Side-chain changes in an antibody Fv against a VRR-NUC domain-containing protein

The target was a VRR-NUC domain-containing protein from Alcaligenaceae. The site consisted mostly of helices and their adjoining loops, where prolines, alanines and glycines lay among several arginines and a few acidic residues.

Target sequence: MRESLIEAHGLRLLTAAGQLFLKFTSPARRSVPDRIRLAPIPPEHRELVARYVSFVELKATGKKPTAAQEREHARLRALGYDVRVIDSKAGVNDYVNEVTT

Starting Fv: VH: EVTLKESGPALVKPTQTLTLTCTFSGFSLTIRFYGVGWIRQPPGKALEWLANIRADDIKDYNPSLKNRLTISKDTSKNQVVLTMTNMDPVDTATYYCARVNTSLLYVWGQGTMVTVSS VL: DIQMTQSPSSLSASVGDRVTITCLASEDVPLIVAWYQQKPGKAPKLLIYAASQLLSGVPSRFSGSGSGTDYTLTISSLQPEDFATYYCQQHWLPPFTFGGGTKVEIK

Computed backbone of the complex, before any changes:
Amino acid sequence: MRESLIEAHGLRLLTAAGQLFLKFTSPARRSVPDRIRLAPIPPEHRELVARYVSFVELKATGKKPTAAQEREHARLRALGYDVRVIDSKAGVNDYVNEVTT
Amino acid sequence: EVTLKESGPALVKPTQTLTLTCTFSGFSLTIRFYGVGWIRQPPGKALEWLANIRADDIKDYNPSLKNRLTISKDTSKNQVVLTMTNMDPVDTATYYCARVNTSLLYVWGQGTMVTVSS
Amino acid sequence: DIQMTQSPSSLSASVGDRVTITCLASEDVPLIVAWYQQKPGKAPKLLIYAASQLLSGVPSRFSGSGSGTDYTLTISSLQPEDFATYYCQQHWLPPFTFGGGTKVEIK
């Protein structure tokens, strides 16, 4: 069975279960796994997960997310994930301090 | 244990500004993931979402009311304040604050009734 | 704005009945729907998030289902403590709109 058929089967089943099964790509890092799975987080666990996993949108100074980015951020937040928008070195310093201390 | 409590005037005259305070315990707005939201319910009617504020100071307002609403936080006092201008008798409702986990209203205060009449 | 149209507005049922409440969104809300229970004089209580995820401590007789624009809350065997008003809410995009409510009354 071809890999693409196995992947499509998983995507269909997980999407029907209310989960995200997103293509996982890192251009500078070749051998990453094919997909990341994101399930809805129970409210009582969201703070704990946020200590270890966050999604970060980096923008040029003063730039805001596009409408398409805002809709995707909202979907991730509705599943309980921490999504951050950072447009400055000071904002990055604050984020790094929060997640490393 | 997470608790929230609404405080403010029980009676407001038409055209006046309503100020409501949500005082909470068991969590802190130093955790950028958390927030506080405000919801109202006129007697015998449905729930209406008003506004959210997050620990990172991102605010969302109901656009039908956005020119009348202001939400702010005082992280050191564990308080969130909602201000609503130009009150009218149709704004008579029970006002709730709730802890927001992203967009989800997880834990609610008991509510405070606000009557708008002359 | 995403409107949430809830039906019925009220229903009468007996203990042990299966109760179904529906909520129609004016546009797709990709499984990002919450259900609340409210008893008279009390604050609403969250039952279900993300369309079908039962909050810890909520009885298993409650279930949520649906997709796209159509969402359903089901109580499989109604208990005396379940007589209340139920609200759906989309919690994806602001404004985070509620349905009009469904009052479940004793027959």

Nothing here was measured: the structures and the binding effects were all computed. H: and L: mark the antibody's heavy and light chains, and residue numbers without a prefix belong to the target. Numbering is sequential along each chain. Each variant was compared with the parent sequence, meaning the best design up to that point.

The first variant changed L:Trp92 to Val in CDR-L3, where the tryptophan lay against Arg71 and Ala74 on a target helix. In this variant, predicted recognition of the target was poorer. The valine could not be placed reliably, so its contacts were unknown. A short, branched side chain probably could not cover the surface that the broad indole ring did. The tryptophan stayed.

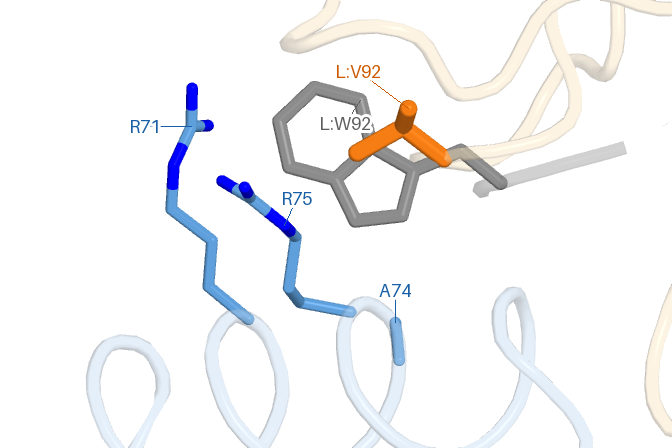
L:Trp92 to Val near Arg71, Ala74 and Arg75, with the old side chain in gray, the new one in orange and target residues in blue. Dashes in these pictures mark polar contacts in a single prediction; only those that persist from model to model count as bonds in the text.

In CDR-L2, L:Gln53, which rested on Pro40, was changed to Tyr. The prediction marked this variant as probably a better binder. The tyrosine kept the Pro40 contact and added hydrogen bonds to Gln19 and the backbone of Ala17. Elsewhere, L:Tyr49 picked up Pro40 and L:Trp92 picked up Arg75, while H:Arg32 lost its packing against Glu98. Tyrosine likely suited the spot because its ring could lie on the proline while its hydroxyl reached polar partners. This became the parent sequence.

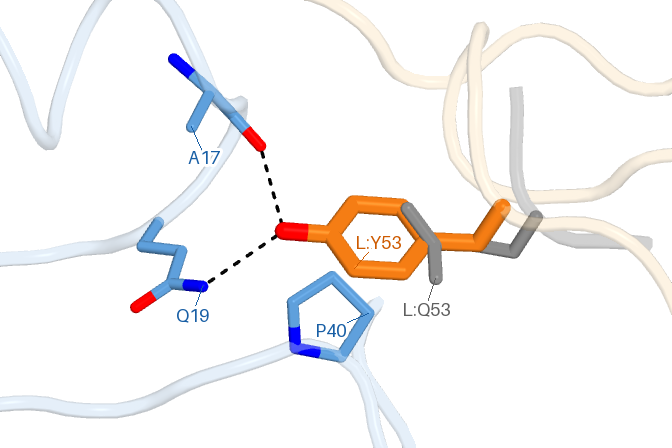
L:Gln53 to Tyr, shown with Ala17, Gln19 and Pro40.

Next came H:Thr102 to His in CDR-H3. The threonine hydrogen-bonded to Arg46 and the backbone of Arg77, and sat against Arg77 and Gly80. The change was evaluated for its effect on binding, and the computed call was strongly unfavorable. No dependable structure emerged. A close approach to a glycine and the neighboring backbone usually leaves little room, so the imidazole ring may simply have been too large.

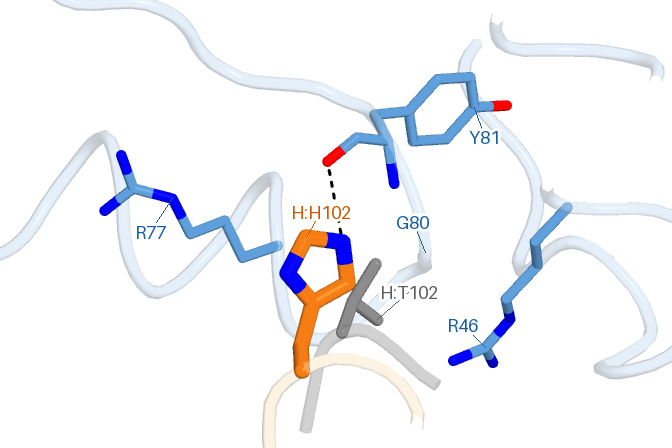
H:Thr102 to His, shown with Arg46, Arg77, Gly80 and Tyr81.

Its neighbor H:Asn101 was changed to Ser. The asparagine made one hydrogen bond to the backbone of Pro43 and another, through its own backbone, to Arg46. The predicted binding call was essentially no change. Serine kept the bond to Arg46 and lost the one to Pro43, which suggested that the side-chain bond contributed little overall. That is common when water can satisfy the same groups. The parent sequence was retained.

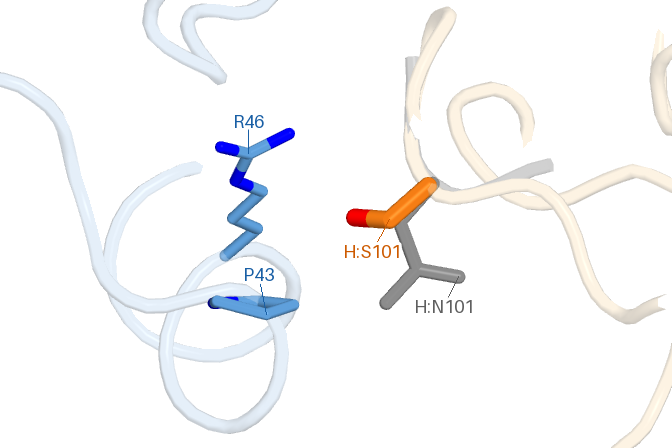
H:Asn101 to Ser, shown with Pro43 and Arg46.

One variant combined H:Arg54 to Glu, H:Asn101 to Glu and H:Leu104 to Asp. In CDR-H2, H:Arg54 sat near the like charge of Arg77. In CDR-H3, H:Asn101 bonded to Pro43 and Arg46, and H:Leu104 only grazed that pair. Introducing the three changes sharply lowered the predicted affinity, and they were dropped. The new side chains had no trustworthy placement, and no single one could be blamed. Acids look attractive beside arginines, but partly burying them may have cost more in lost hydration than charge pairing returned.

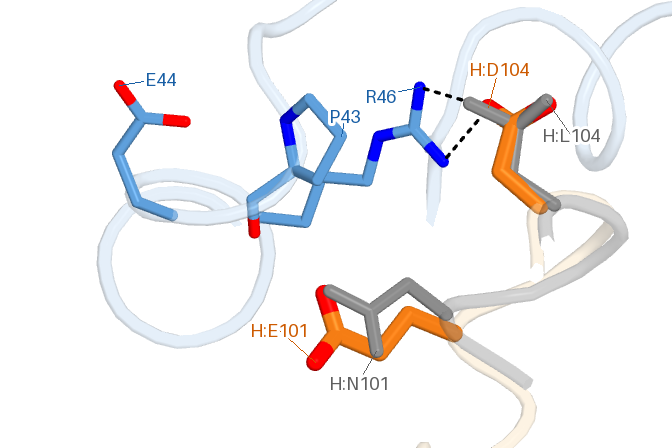
H:Asn101 to Glu and H:Leu104 to Asp, shown with Pro43, Glu44 and Arg46.

Another combination was H:Tyr106 to Asp in CDR-H3 with L:Pro30 to Leu and L:Leu31 to Phe in CDR-L1. H:Tyr106 touched Pro43, L:Pro30 touched Arg75, and L:Leu31 lay on Ala16 and Gly18. What these changes gave was an improvement in predicted binding. H:Asp106 and L:Leu30 kept their predecessors' partners, while L:Phe31 lay on Thr15 and Gly18. Contacts also appeared between H:Phe33 and Asp82 and between L:Leu93 and Arg71. The larger CDR-L1 side chains may have fitted the surface more fully, though the credit could not be divided. All three changes entered the parent sequence.

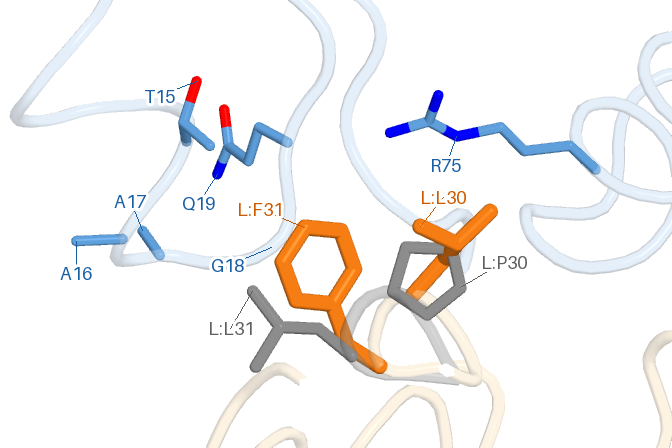
L:Leu31 to Phe and L:Pro30 to Leu, shown with Thr15 through Gln19 and Arg75.

H:Tyr34 to Arg, L:Ser52 to Leu and L:Trp92 to Asp were then made together. H:Tyr34 in CDR-H1 hydrogen-bonded to Glu47, and L:Ser52 in CDR-L2 just brushed Ala17. L:Trp92 covered Arg71, Ala74 and Arg75 and bonded to the Arg71 backbone. In this variant, modelled recognition of the target was far poorer. H:Arg34 formed a salt bridge with Glu47, L:Leu52 met Ala17, and L:Asp92 paired with Arg71 and Arg75. However, the tryptophan's backbone bond and much of its packing vanished, H:Asp106 left Pro43, and L:Phe31 traded Thr15 for Gln19, Leu20 and Leu79. The new charge pairs apparently did not repay the lost fit, and the set was discarded.

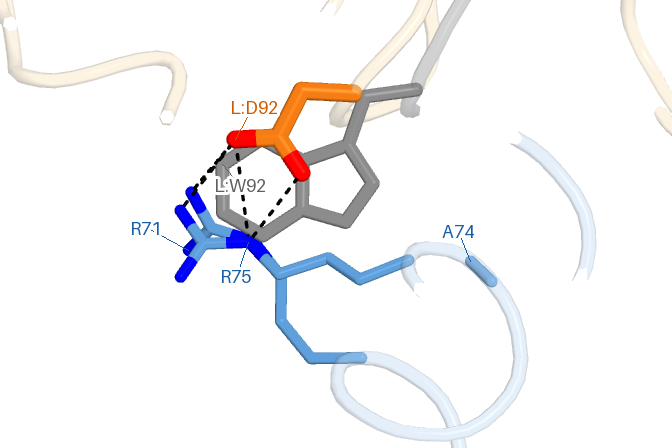
L:Trp92 to Asp from the combined variant, shown with Arg71, Ala74 and Arg75.

In CDR-H1, H:Phe33 was changed to Ile. Its ring had contacted Arg46, Glu47, Ala50 and Asp82. By prediction, this was probably a better binder. Isoleucine gave up Ala50 but held the others, and H:Asn101 now packed against Arg46. A more compact hydrophobic group may have let the heavy-chain loops settle around that arginine, although the contacts explained the gain only in part. The change was carried forward.

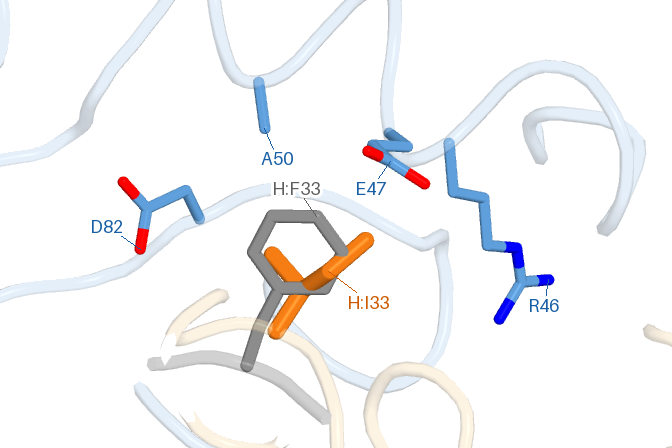
H:Phe33 to Ile, shown with Arg46, Glu47, Ala50 and Asp82.

L:Trp92 to Asp was also tried alone, replacing the ring that spanned Arg71, Ala74 and Arg75 and bonded to the Arg71 backbone. On evaluation, the computed call for binding was strongly unfavorable. Aspartate again formed salt bridges with both arginines but packed only against Arg75. L:Phe31 again shifted toward Gln19, Leu20 and Leu79, leaving Thr15 and Ala16, and H:Leu104 lost Pro43. This change could therefore have accounted for much of the earlier combined loss. Taken with the valine result, it implied that this helix favored a broad ring across its arginines over either a small hydrophobic group or an opposite charge.

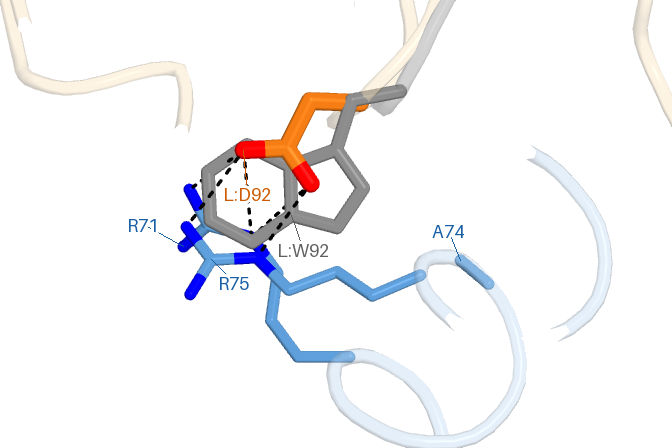
L:Trp92 to Asp as a single change, shown with Arg71, Ala74 and Arg75.

H:Asp106, which lay against Pro43, was changed to Leu. The predicted binding call was a loss. Leucine still touched Pro43, but H:Leu104 no longer did, and the framework residue L:Tyr49 came away from Ile41. The leucine may have disturbed its neighbors' packing around this proline-rich stretch. That would be consistent with the earlier gain when aspartate replaced the bulkier tyrosine, though other changes had accompanied that one. The aspartate stayed.

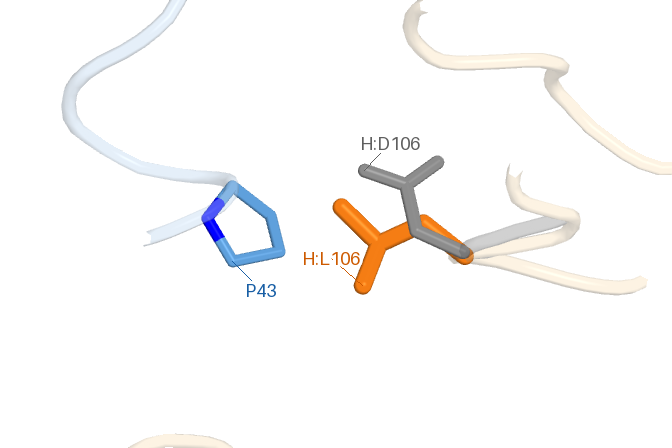
H:Asp106 to Leu, shown with Pro43.

The next variant carried H:Ile31 to Thr, H:Thr102 to Gly and L:Phe31 to Lys. H:Ile31 in CDR-H1 touched Glu47, H:Thr102 bonded to Arg46 and rested on Gly80, and L:Phe31 covered Thr15, Ala16 and Gly18. Introducing them kept the predicted affinity about where it was. H:Thr31 still touched Glu47, H:Gly102 made only glancing contact, and L:Lys31 lay along Ala16 and Gly18 with a hydrogen bond to the Ala16 backbone. Packing was lost between H:Asn101 and Arg46, H:Leu104 and Pro43, and L:Tyr49 and Ile41. Gains and losses may have cancelled, but shrinking H:Thr102 seemed easier to accommodate than enlarging it. None of these changes was kept.

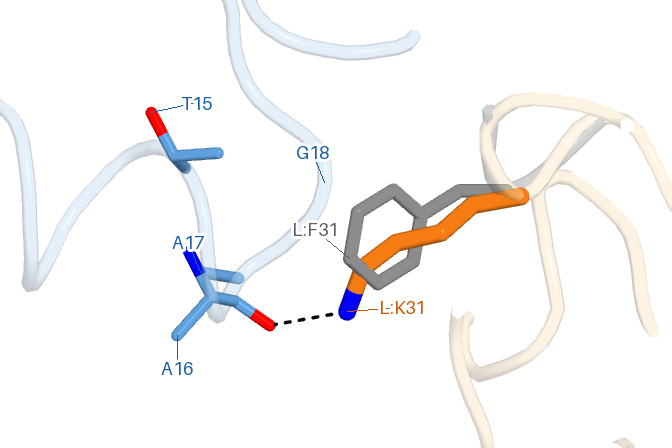
L:Phe31 to Lys, shown with Thr15, Ala16, Ala17 and Gly18.

L:Leu30, resting on Arg75, was changed to Ile. What came of it was no real shift in expected binding. Isoleucine touched the same arginine, so the branching of this hydrophobic side chain probably mattered little. The parent sequence kept its leucine.

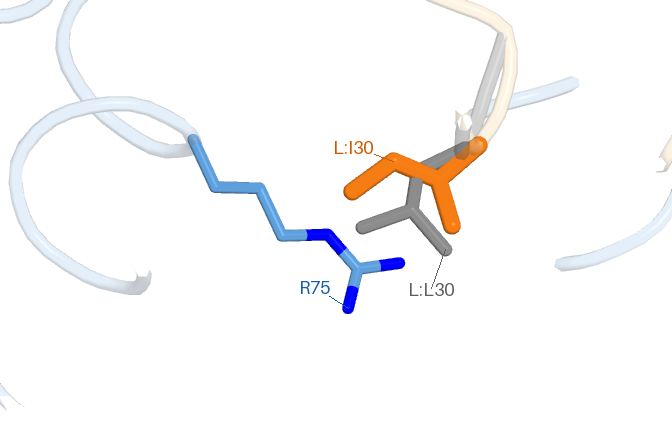
L:Leu30 to Ile, shown with Arg75.

Back in CDR-H3, H:Leu104, which sat on Pro43, was changed to Tyr. In this variant, predicted recognition of the target was much poorer. The tyrosine lay against Arg46 instead, H:Asn101 gained packing on Pro43, and H:Ser103 bonded to the backbone of Ala78. Meanwhile, H:Thr102 lost its hydrogen bond to Arg46, L:Ile32 left Arg75, and L:Trp92 lost its bond to the Arg71 backbone. Losses on both chains suggested that making room for the ring had shifted the wider interface.

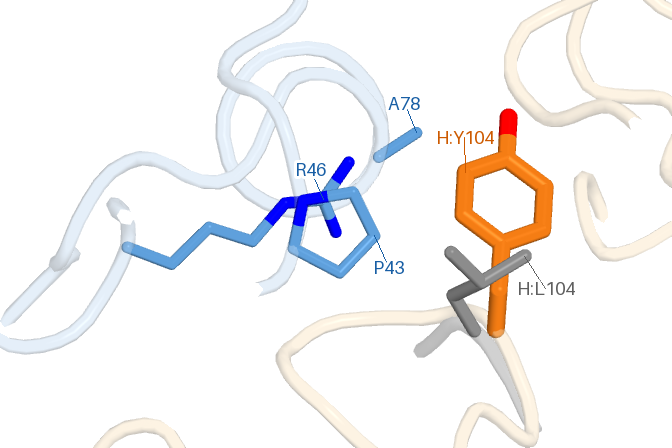
H:Leu104 to Tyr, shown with Pro43, Arg46 and Ala78.

L:Ser56 to Lys altered a CDR-L2 residue that scarcely reached Glu44. The prediction marked it as probably a neutral change. Lysine lay against Glu44 without forming a salt bridge. The position was likely at the rim of the site, where water weakens charge attraction and a flexible side chain gains little from being held still. The serine was retained.

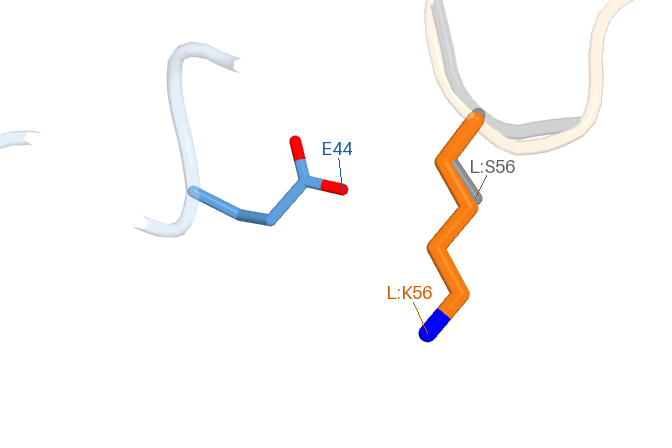
L:Ser56 to Lys, shown with Glu44.

H:Ile33, in contact with Arg46, Glu47 and Asp82, was changed to Arg. When its effect on binding was evaluated, the computed call was strongly unfavorable. Arginine still touched Arg46 and Glu47 and made a salt bridge with the latter, but it lost Asp82. H:Ile31 and H:Tyr34 also stopped packing against Glu47, as did H:Asn101 against Arg46. The long, charged side chain seemed to gain its partner at its neighbors' expense, which agreed with compact isoleucine having outperformed phenylalanine.

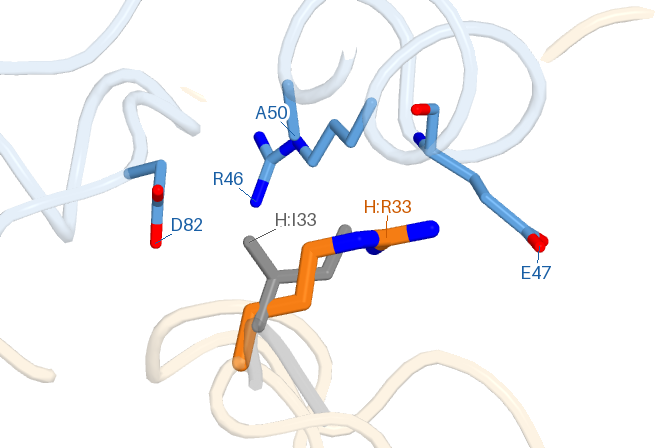
H:Ile33 to Arg, shown with Arg46, Glu47, Ala50 and Asp82.

The best design overall carried H:Phe33 to Ile, H:Tyr106 to Asp, L:Pro30 to Leu, L:Leu31 to Phe and L:Gln53 to Tyr. It was predicted to bind far better than the starting Fv, and its interface was modelled with confidence.

Its sequence: VH: EVTLKESGPALVKPTQTLTLTCTFSGFSLTIRIYGVGWIRQPPGKALEWLANIRADDIKDYNPSLKNRLTISKDTSKNQVVLTMTNMDPVDTATYYCARVNTSLLDVWGQGTMVTVSS VL: DIQMTQSPSSLSASVGDRVTITCLASEDVLFIVAWYQQKPGKAPKLLIYAASYLLSGVPSRFSGSGSGTDYTLTISSLQPEDFATYYCQQHWLPPFTFGGGTKVEIK

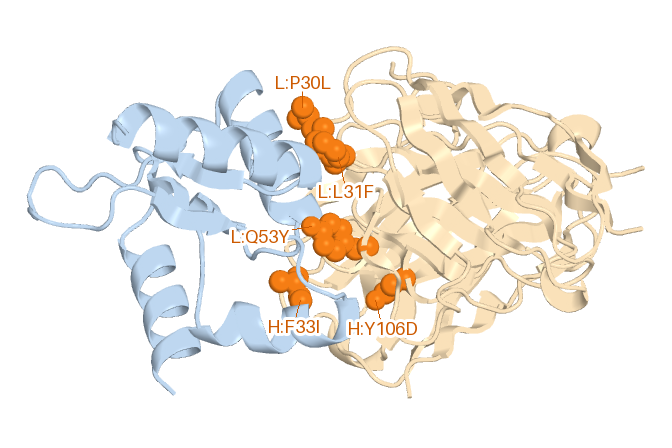
The whole final complex, with the target in pale blue, the binder in pale orange and the side chains that differ from the start as orange spheres.

For this target, the predictions favored aromatic residues at two light-chain positions: L:Trp92 across Arg71, Ala74 and Arg75, and L:Tyr53 on Pro40 with hydrogen bonds to Ala17 and Gln19. Around Pro43, Arg46 and Glu47, they favored heavy-chain side chains of modest size, namely hydrophobic H:Ile33 and H:Leu104, a small residue such as H:Thr102, and H:Asp106 over leucine. There was some freedom at H:Asn101, L:Leu30 and L:Ser56.

The predictions argued against replacing H:Thr102 or H:Leu104 with a ring, shrinking L:Trp92, or adding several acids together near Arg46 and Arg77. Although the site was rich in charged residues, they consistently favored keeping close packing over trading it for new salt bridges.